The target is 3-oxoacyl-[acyl-carrier protein] reductase from Alphaproteobacteria.

Target sequence: MTRNVIITGGGAGIGRATALAFAAQGDHVIIAERDATAGESVAKEIKASGGSAAAIRVDVTIPADLDRLAETAGRADVLVNNAGIFGIKPFFDIVADDFRRTYEVNVVSVFELTRRLAPQMPEGAAIVNISSRSIQGAMNYAHYIASKSAIVGLTRAMALELADRRIRVNAVSPGAIKTEMLASRPDTDFAGMLKHQPLGRLGEPEDIAASIVFLASPGASFITGQLLAVDGGRSLGGPYGF

Starting minibinder: DDDDDDDVRLSDEEMYQVMEMINDLLDDAEEARRRGDDGDVIDELERQLEALSEKYGRNEQLRRVFRVAKERLRRR

The two are predicted to dock like this:
């Protein structure tokens, strides 16, 4: 039986890599993406490779869009809540609306989509949320960190609330991901950055996607309510490190 | 496809990565001062921060962050 996999923010970055990874397993991937062009491009890429995909334009903060996504998806075997925003401000420049907007996109939308889809998710379905390594602490985006920290608590709550449906809920905490931007830097400048990476390299979007696919797989059938750091060990040495 | 050819536009993922680089430089400067390293190490870190600022400082959100980061790196 082909699984239906819903990915928010599936048009770029980790979301795109995740869509490709699920499609490569033979899943039908529904790409929910605010940027319609980016979403359609990924769906076309999957179809051109012989996979199965559809793209739906969705702003996760708009209830009608979430209703339409749930109606279109039907049976949902996997939900990847990847849509989010990242904003930066020096600490004393942050205003309350920065927190509210970030929380709406990164946290409330996750809850709102999940509660719509959970009734349509069969026994053995999986939800994967995206947190961030930055919940260990960083400067200049306290409002983002707060929202991604909230995802950890929400993941635990959803895991307990949805356990009677046999739906598992976990989160990944991505580290620094190599981008096209970094590929344009001289190699000697890279050396300073890489000294902070225990594995000697930055992550690729595919590294995160592989962990998401694993958490959504039967191999993870006894894993729920958990935060999996996928950061090459960069977060070790924080408050809860070795 | 060409969104990253404009110095003022970065995806959220790219923005996050630039912030990781900035914070790494600031952490390195703080560690160097704790070790009592001489000003040559701090000067090199300042050059690296300036290079990032030249490349990415036209981004509206990052402009303010770079200004604060440069001030923080230079202050004791």
């Amino acid at each position: 039986m082909t699984r239906n996999v819903i990915i928010t923010g599936g048009g770029a970055g980790i979301g795109r890599a995740t869509a490709l990874a699920f499609a490569a397993q033979g899943d039908h991937v529904i790409i929910a993406e605010r940027d319609a062009t980016a979403g359609e491009s990924v769906a076309k890429e999957i179809k051109a490779s012989g996979g199965s995909a559809a793209a739906i334009r969705v702003d996760v903060t708009i209830p009608a869009d979430l209703d339409r996504l749930a109606e279109t998806a039907g049976r949902a075997d996997v939900l990847v809540n990847n849509a989010g925003i990242f904003g930066i401000k020096p600490f004393f420049d942050i205003v309350a609306d920065d927190f509210r907007r970030t929380y709406e996109v990164n946290v409330v939308s996750v809850f709102e989509l999940t509660r719509r889809l959970a009734p349509q998710m069969p026994e053995g379905a999986a939800i994967v949320n995206i947190s961030s390594r930055s919940i260990q602490g960083a400067m200049n985006y306290a409002h983002y960190i707060a929202s991604k920290s909230a995802i950890v608590g929400l993941t635990r709550a959803m895991a307990l609330e949805l356990a009677d449906r046999r739906i598992r809920v976990n989160a990944v905490s991505p580290g620094a991901i190599k981008t096209e931007m970094l590929a344009s830097r001289p190699d000697t400048d890279f050396a300073g950055m890489l000294k902070h990476q225990p594995l000697g390299r930055l992550g690729e979007p595919e590294d995160i996607a592989a962990s998401i696919v694993f958490l959504a797989s039967p191999g993870a059938s006894f894993i729920t309510g958990q935060l999996l750091a996928v950061d090459g060990g960069r977060s070790l040495g924080g408050p809860y490190g070795f | 496809d060409d969104d990253d050819d404009d110095d003022v536009r970065l995806s959220d993922e790219e923005m996050y990565q630039v912030m990781e680089m900035i914070n790494d430089l600031l952490d390195d400067a703080e560690e160097a001062r704790r070790r009592g390293d001489d000003g040559d190490v701090i000067d090199e870190l300042e050059r690296q921060l300036e290079a990032l600022s030249e490349k990415y400082g036209r981004n509206e959100q990052l402009r303010r962050v770079f200004r604060v980061a440069k001030e923080r790196l230079r202050r004791r």

Every structure here is modelled and every binding outcome is a prediction drawn from it, not a measurement.

## Candidate 1

With asparagine in place of Asp12, glutamine in place of Glu14 and threonine in place of Gln61, the binder is predicted to bind more weakly than the starting design, which remains the reference. Asn12, in helix 1, and Thr61, in a loop, lose hydrogen bonds to the backbone of the target's Phe86 and Ile88, respectively. Gln14 still rests on the target's Thr179 and Met181. The lost bonds are a plausible cause, though no substitution is tested alone.

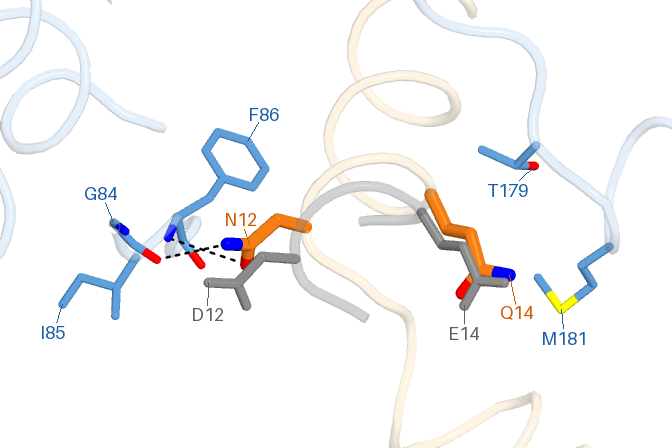
Asn12 and Gln14 near target Ile85, Phe86, Thr179 and Met181, with old side chains gray, new ones orange and target residues blue. The close-ups each come from a single predicted structure, whose polar contacts are dashed; some don't hold up in repeat predictions, and the text doesn't count them.

## Candidate 2

For aspartate in place of Glu14, the predicted verdict is improved binding. The shorter side chain keeps its charge and its contact with the target's Met181, and now hydrogen-bonds to Thr179, where glutamate only packed. Reach therefore seems to matter here. The binder's Gln17 also gains contact with target Ala176. This becomes the reference.

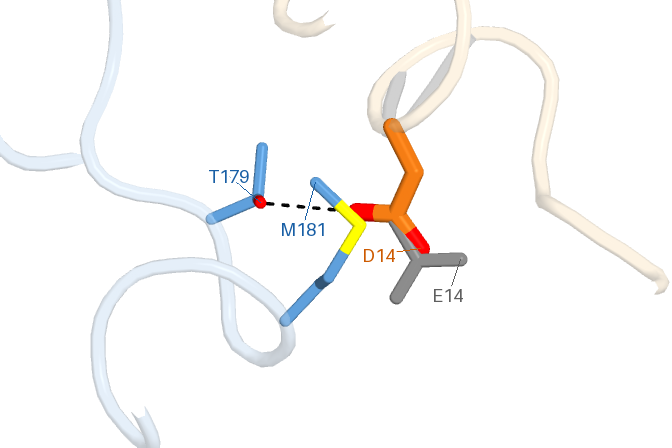
Aspartate in place of Glu14, with target Thr179 and Met181.

## Candidate 3

The model says glycine in place of Met19 strengthens the interface. Methionine lay against the target's Phe86, Ile88 and Tyr141, whereas glycine only grazes the last two. Nearby in helix 1, Glu20 gains a hydrogen bond to target Tyr141 and Asn23 meets target Ala138. Glycine usually destabilizes a helix, but removing bulk may let this one sit closer. Gly19 is carried forward.

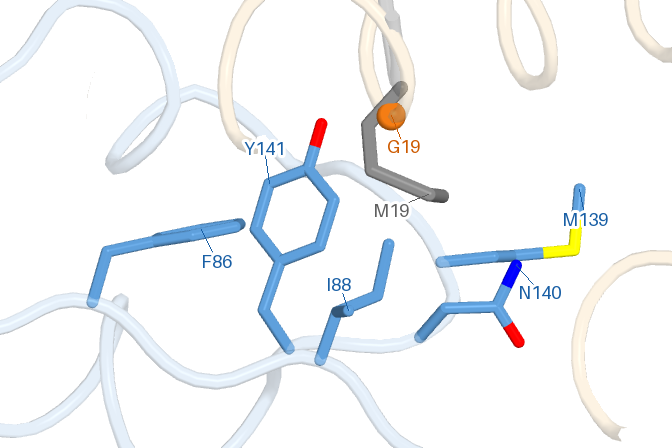
Glycine in place of Met19, with target Phe86, Ile88 and Tyr141.

## Candidate 4

The binder bearing asparagine in place of Asp27 is predicted to perform like the reference. This helix 1 residue trades a glancing contact with the target's Arg234 for packing and a backbone hydrogen bond with Tyr240. The new contacts bring no clear benefit, and Asp27 stays.

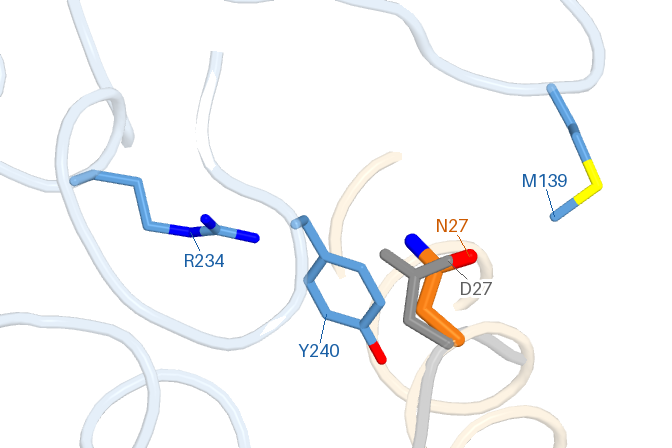
Asparagine in place of Asp27, with target Arg234 and Tyr240.

## Candidate 5

Valine in place of Asp24 registers no predicted change from the reference. The salt bridge from helix 1 to the target's Arg234 disappears, while valine keeps contact with His196 and adds Gly192. The binder's Val18 also touches target Met181. Packing may offset the lost charge pair, but Asp24 is retained.

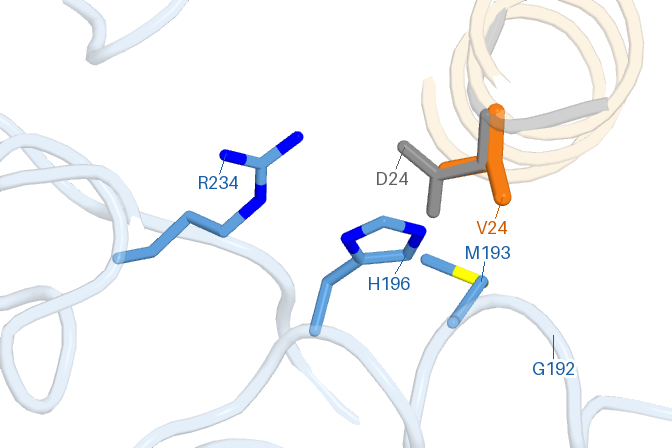
Valine in place of Asp24, with target Gly192, His196 and Arg234.

## Candidate 6

A variant with leucine in place of Met21, threonine in place of Asp24 and tryptophan in place of Asp28 is a weaker predicted binder. Along helix 1, Leu21 keeps the target's Met193 but exchanges Leu182 and Asp189 for Phe190. Thr24 gives up the salt bridge to target Arg234, although the binder's Asp27 forms one instead. Trp28 packs on target His196, losing both a hydrogen bond to it and a salt bridge to Lys195.

Since candidate 5 tolerates losing Asp24, the polar contacts of Asp28 are a reasonable but unproven suspect. The reference stands.

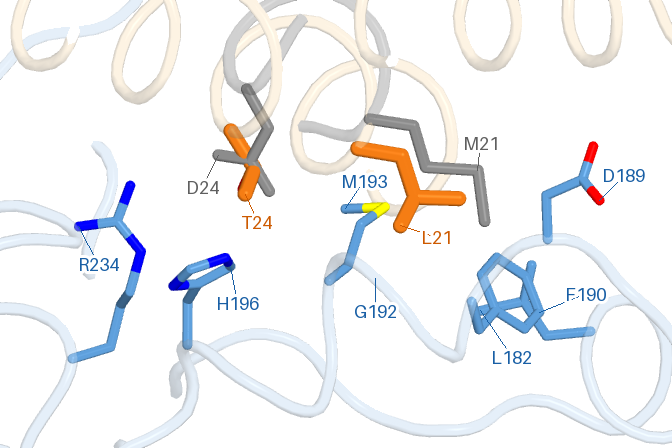
Leucine in place of Met21 and threonine in place of Asp24, with target Phe190, Met193, His196 and Arg234.

## Candidate 7

For leucine in place of Met15, leucine in place of Gln17 and glutamate in place of Asp40, the computed verdict is improved binding. Leu15 keeps the target's Phe86 and releases Ile88. Leu17 gives up a hydrogen bond to the backbone of target Ile177 and settles against Leu182 and Met193, nonpolar partners that suit it. In helix 2, position 40 has no lasting target contact before or after, while Tyr56 gains contact with target Leu182.

Better hydrophobic packing may explain the gain, but the substitutions cannot be credited separately. All three enter the reference.

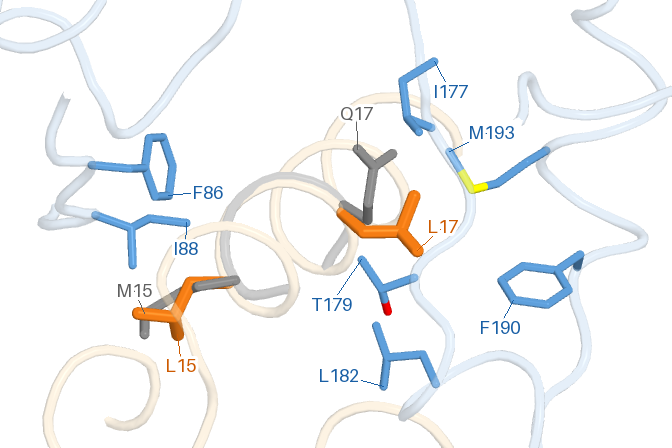
Leucine in place of both Gln17 and Met15, with target Phe86, Ile88, Ile177, Leu182 and Met193.

## Candidate 8

In the model, proline in place of Asp38 leaves the interface as strong as before. Neither residue engages the target from this loop, so a neutral result is unsurprising. Asp38 stays.

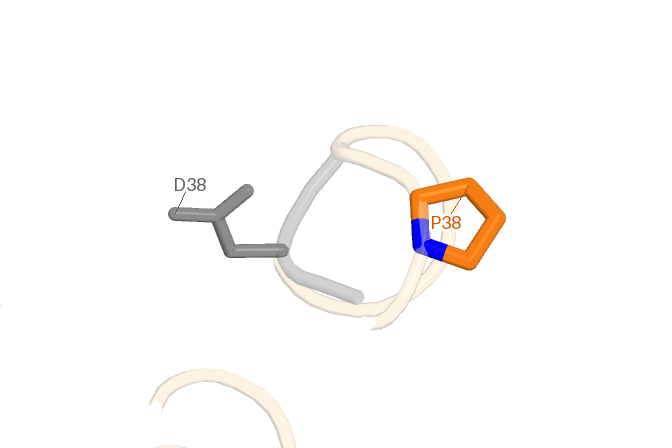
Proline in place of Asp38, with the old binder laid onto the new pose and no target residue close enough to draw.

## Candidate 9

The binder bearing tryptophan in place of Gly19, isoleucine in place of Met21 and methionine in place of Val68 is predicted to fall far short of the reference. Trp19 packs on the target's Ile88, Asn140 and Tyr141 and hydrogen-bonds to the Met139 backbone. However, the binder's Asn23 loses its own bond to that backbone and its packing on Ala138 and Met139. Ile21 and Met68, the latter in helix 3, keep their predecessors' partners.

Bulk at position 19 may displace Asn23, consistent with candidate 3, though the other substitutions could contribute. None is kept.

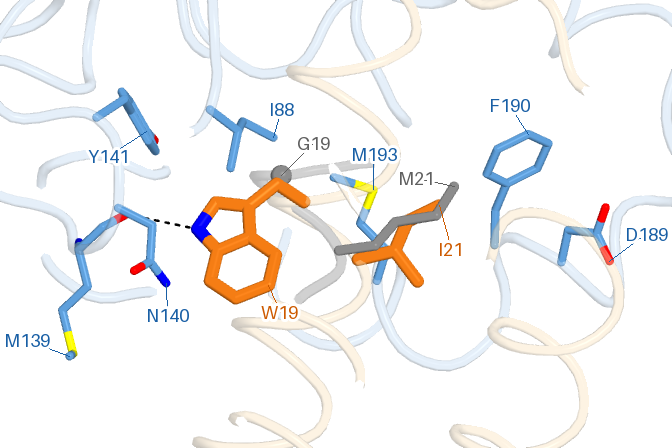
Isoleucine in place of Met21 and tryptophan in place of Gly19, with target Ile88, Met139, Tyr141, Phe190 and Met193.

## Candidate 10

Arginine in place of Asn23 is a predicted regression from the reference. Asparagine hydrogen-bonds to the target's Tyr141 and Met139 backbone. Arginine trades these for the Gly137 backbone and brings a positive charge near target Arg133 and Arg234, while the binder's Leu26 loses contact with Met139. Repulsion and lost bonds probably both count, and Asn23 stays.

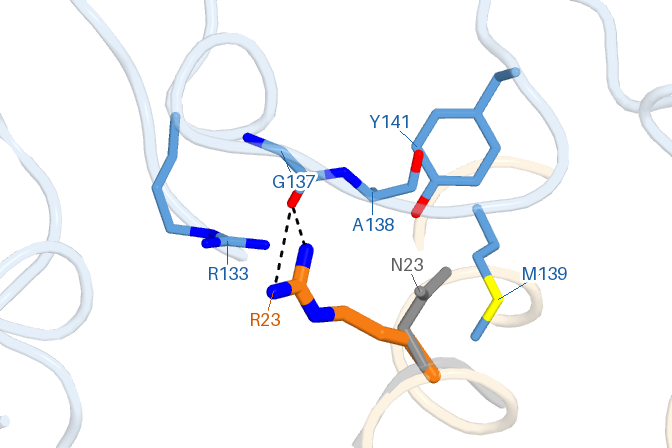
Arginine in place of Asn23, with target Arg133, Gly137, Met139 and Tyr141.

## Candidate 11

With methionine in place of Ala69, the binder is expected to be about as effective as the reference. The longer side chain reaches from helix 3 to the target's Met139 and Asn140, which alanine does not. The binder's Asp28 gains a hydrogen bond to target Tyr240, but its Leu26 loses Met139, so gains and losses may cancel. Ala69 remains.

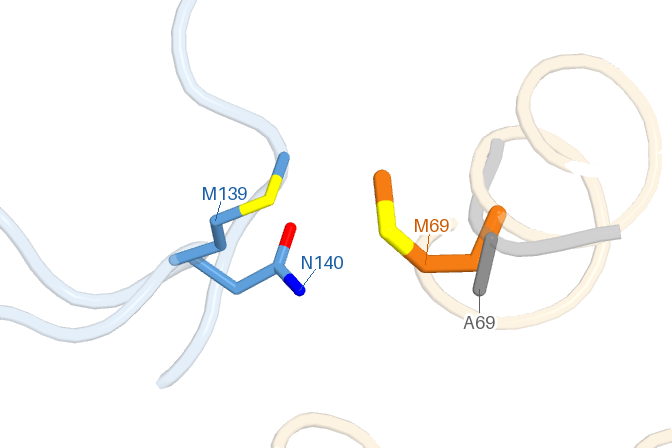
Methionine in place of Ala69, with target Met139 and Asn140.

## Candidate 12

The predicted verdict on glutamate in place of Arg9 is unchanged binding. This loop position makes no steady target contact with either charge, which may be why the reversal is tolerated. Arg9 stays.

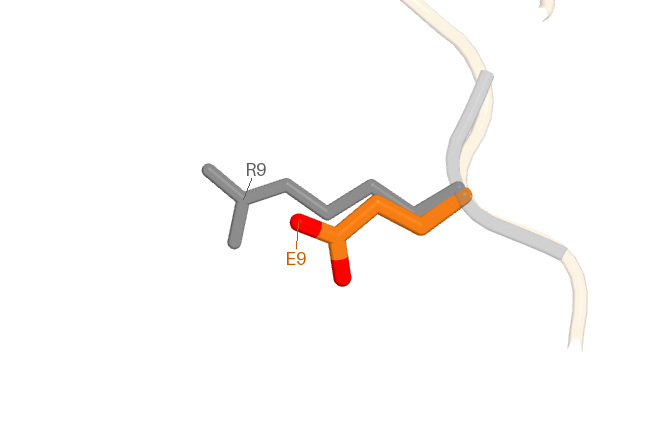
Glutamate in place of Arg9, with no target residue close enough to draw.

## Candidate 13

The model says alanine in place of Lys55 leaves binding much as it was. From helix 2, lysine forms a salt bridge with the target's Asp187 and a hydrogen bond to its backbone, whereas alanine merely brushes Arg185. Those bonds appear dispensable, perhaps because water competes for them. The reference keeps Lys55.

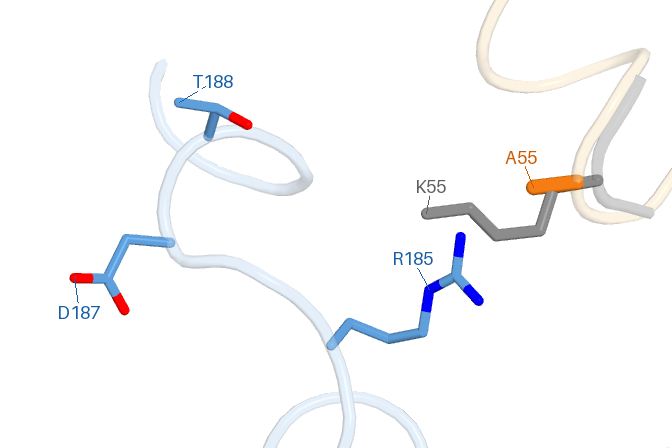
Alanine in place of Lys55, with target Arg185 and Asp187.

## Candidate 14

The binder bearing serine in place of Asp14 is predicted to match the reference. Serine preserves both the hydrogen bond to the target's Thr179 and the packing on Met181. This suggests that a short polar side chain matters more than charge. Asp14 is retained.

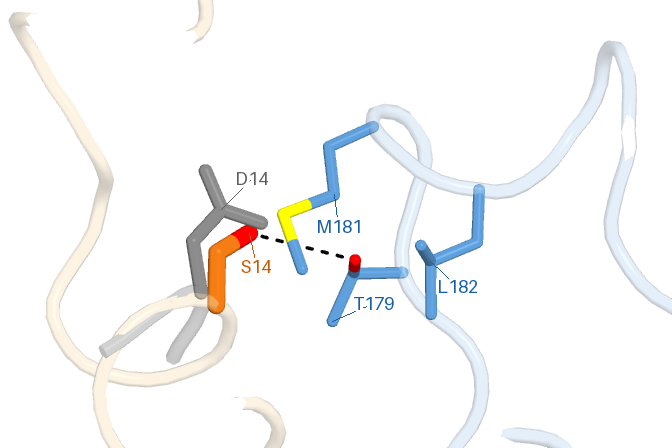
Serine in place of Asp14, with target Thr179 and Met181.

## Candidate 15

Tryptophan in place of Asp14, histidine in place of Leu17 and leucine in place of Tyr56 together mark a predicted step down. Trp14 spreads over the target's Met181, Leu182 and Arg185 but forfeits the Thr179 hydrogen bond. His17 puts a polar ring among target Leu182, Met193 and Leu202. Leu56 loses target Leu182, and the binder's Gln61 loses its bond to the target's Ile88 backbone. Any of these could contribute, and the reference stands.

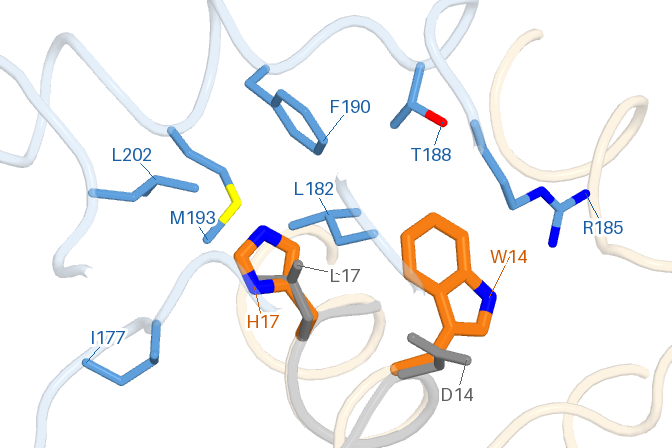
Histidine in place of Leu17 and tryptophan in place of Asp14, with target Leu182, Arg185, Met193 and Leu202.

## Candidate 16

A variant with lysine in place of Gly19, serine in place of Asp24 and tryptophan in place of Leu26 is a far weaker predicted binder. Lys19 packs on the target's Phe86, Ile88 and Tyr141 and hydrogen-bonds to Tyr141, but sits near the like-charged Arg133. The binder's Glu20 loses its bond to Tyr141, and its Tyr16 loses packing on Ser134 and Tyr141. Ser24 drops the salt bridge to target Arg234, while Trp26 still meets Met139.

Crowding at position 19 is again a likely factor, though not isolated here. All three are discarded.

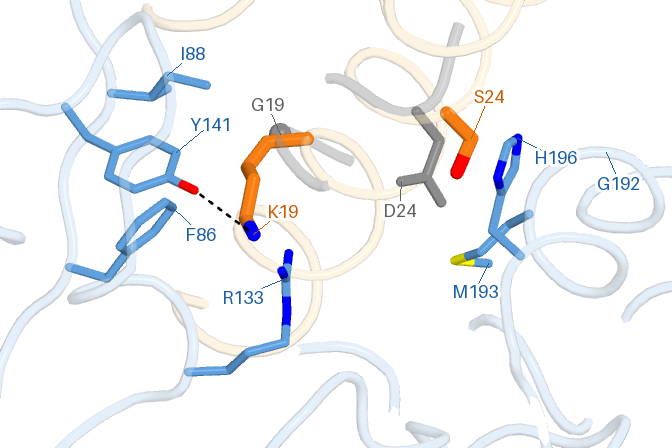
Lysine in place of Gly19 and serine in place of Asp24, with target Phe86, Arg133, Tyr141, Met193 and His196.

## Candidate 17

For arginine in place of Leu17, aspartate in place of Glu20 and methionine in place of Gln61, the computed verdict is greatly reduced binding. The model cannot place this binder reliably, so its contacts are unknown. The substitutions put at risk Leu17's nonpolar packing, Glu20's reach to target Arg133 and Tyr141, and Gln61's bond to the target's Ile88 backbone. None is carried forward.

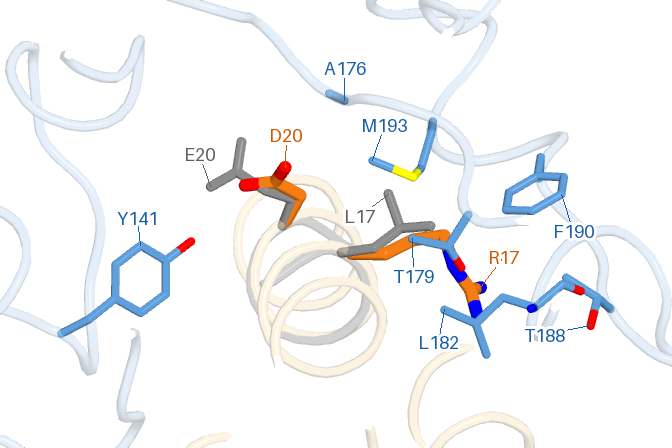
Arginine in place of Leu17 and aspartate in place of Glu20, laid onto the earlier design's pose, with target Tyr141, Leu182, Phe190 and Met193.

## The final design

Candidate 7 is the best overall, carrying Asp14, Leu15, Leu17, Gly19 and Glu40. Its interface is modelled with confidence, and it is predicted to bind far better than the starting design.

Final sequence: DDDDDDDVRLSDEDLYLVGEMINDLLDDAEEARRRGDDGEVIDELERQLEALSEKYGRNEQLRRVFRVAKERLRRR

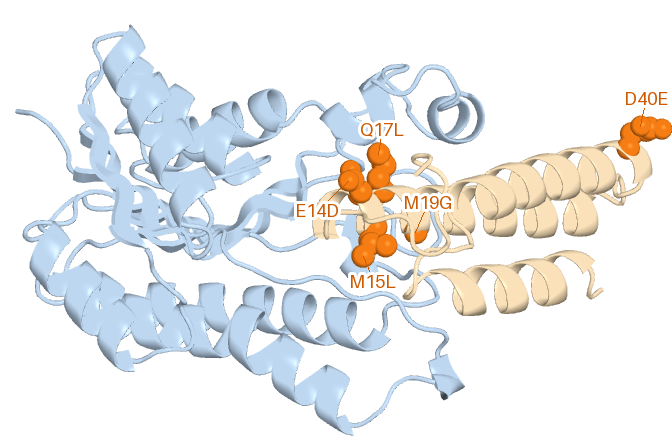
The final complex, with the target pale blue, the binder pale orange and side chains that differ from the start as orange spheres.

## What the predictions favor

Helix 1 carries most of the interface. The clearest preferences are a short hydrogen-bonding residue at 14, facing target Thr179; glycine at 19; and asparagine rather than arginine at 23, beside target Met139 and Tyr141.

With less direct support, the predictions favor nonpolar Leu15, Leu17 and Met21 against the target's Phe86, Leu182, Phe190 and Met193, and acidic Glu20 and Asp28 opposite its Arg133 and Lys195. The binder's Asp12 and Gln61 appear worth keeping for their bonds to the target backbone. Its Tyr16, among target Phe86, Tyr141 and Tyr144, and its Leu62, Arg64 and Val65, along target Ile88, Pro90 and Asp93, make contacts throughout the comparison of start and final designs but are never varied.

Binder positions 9, 24, 27, 38, 55 and 69 tolerate the single substitutions tried, without gain. The predictions argue against bulk at 19 and positive charge near the target's Arg133 and Arg234, and they give little reward for added contacts that displace existing ones.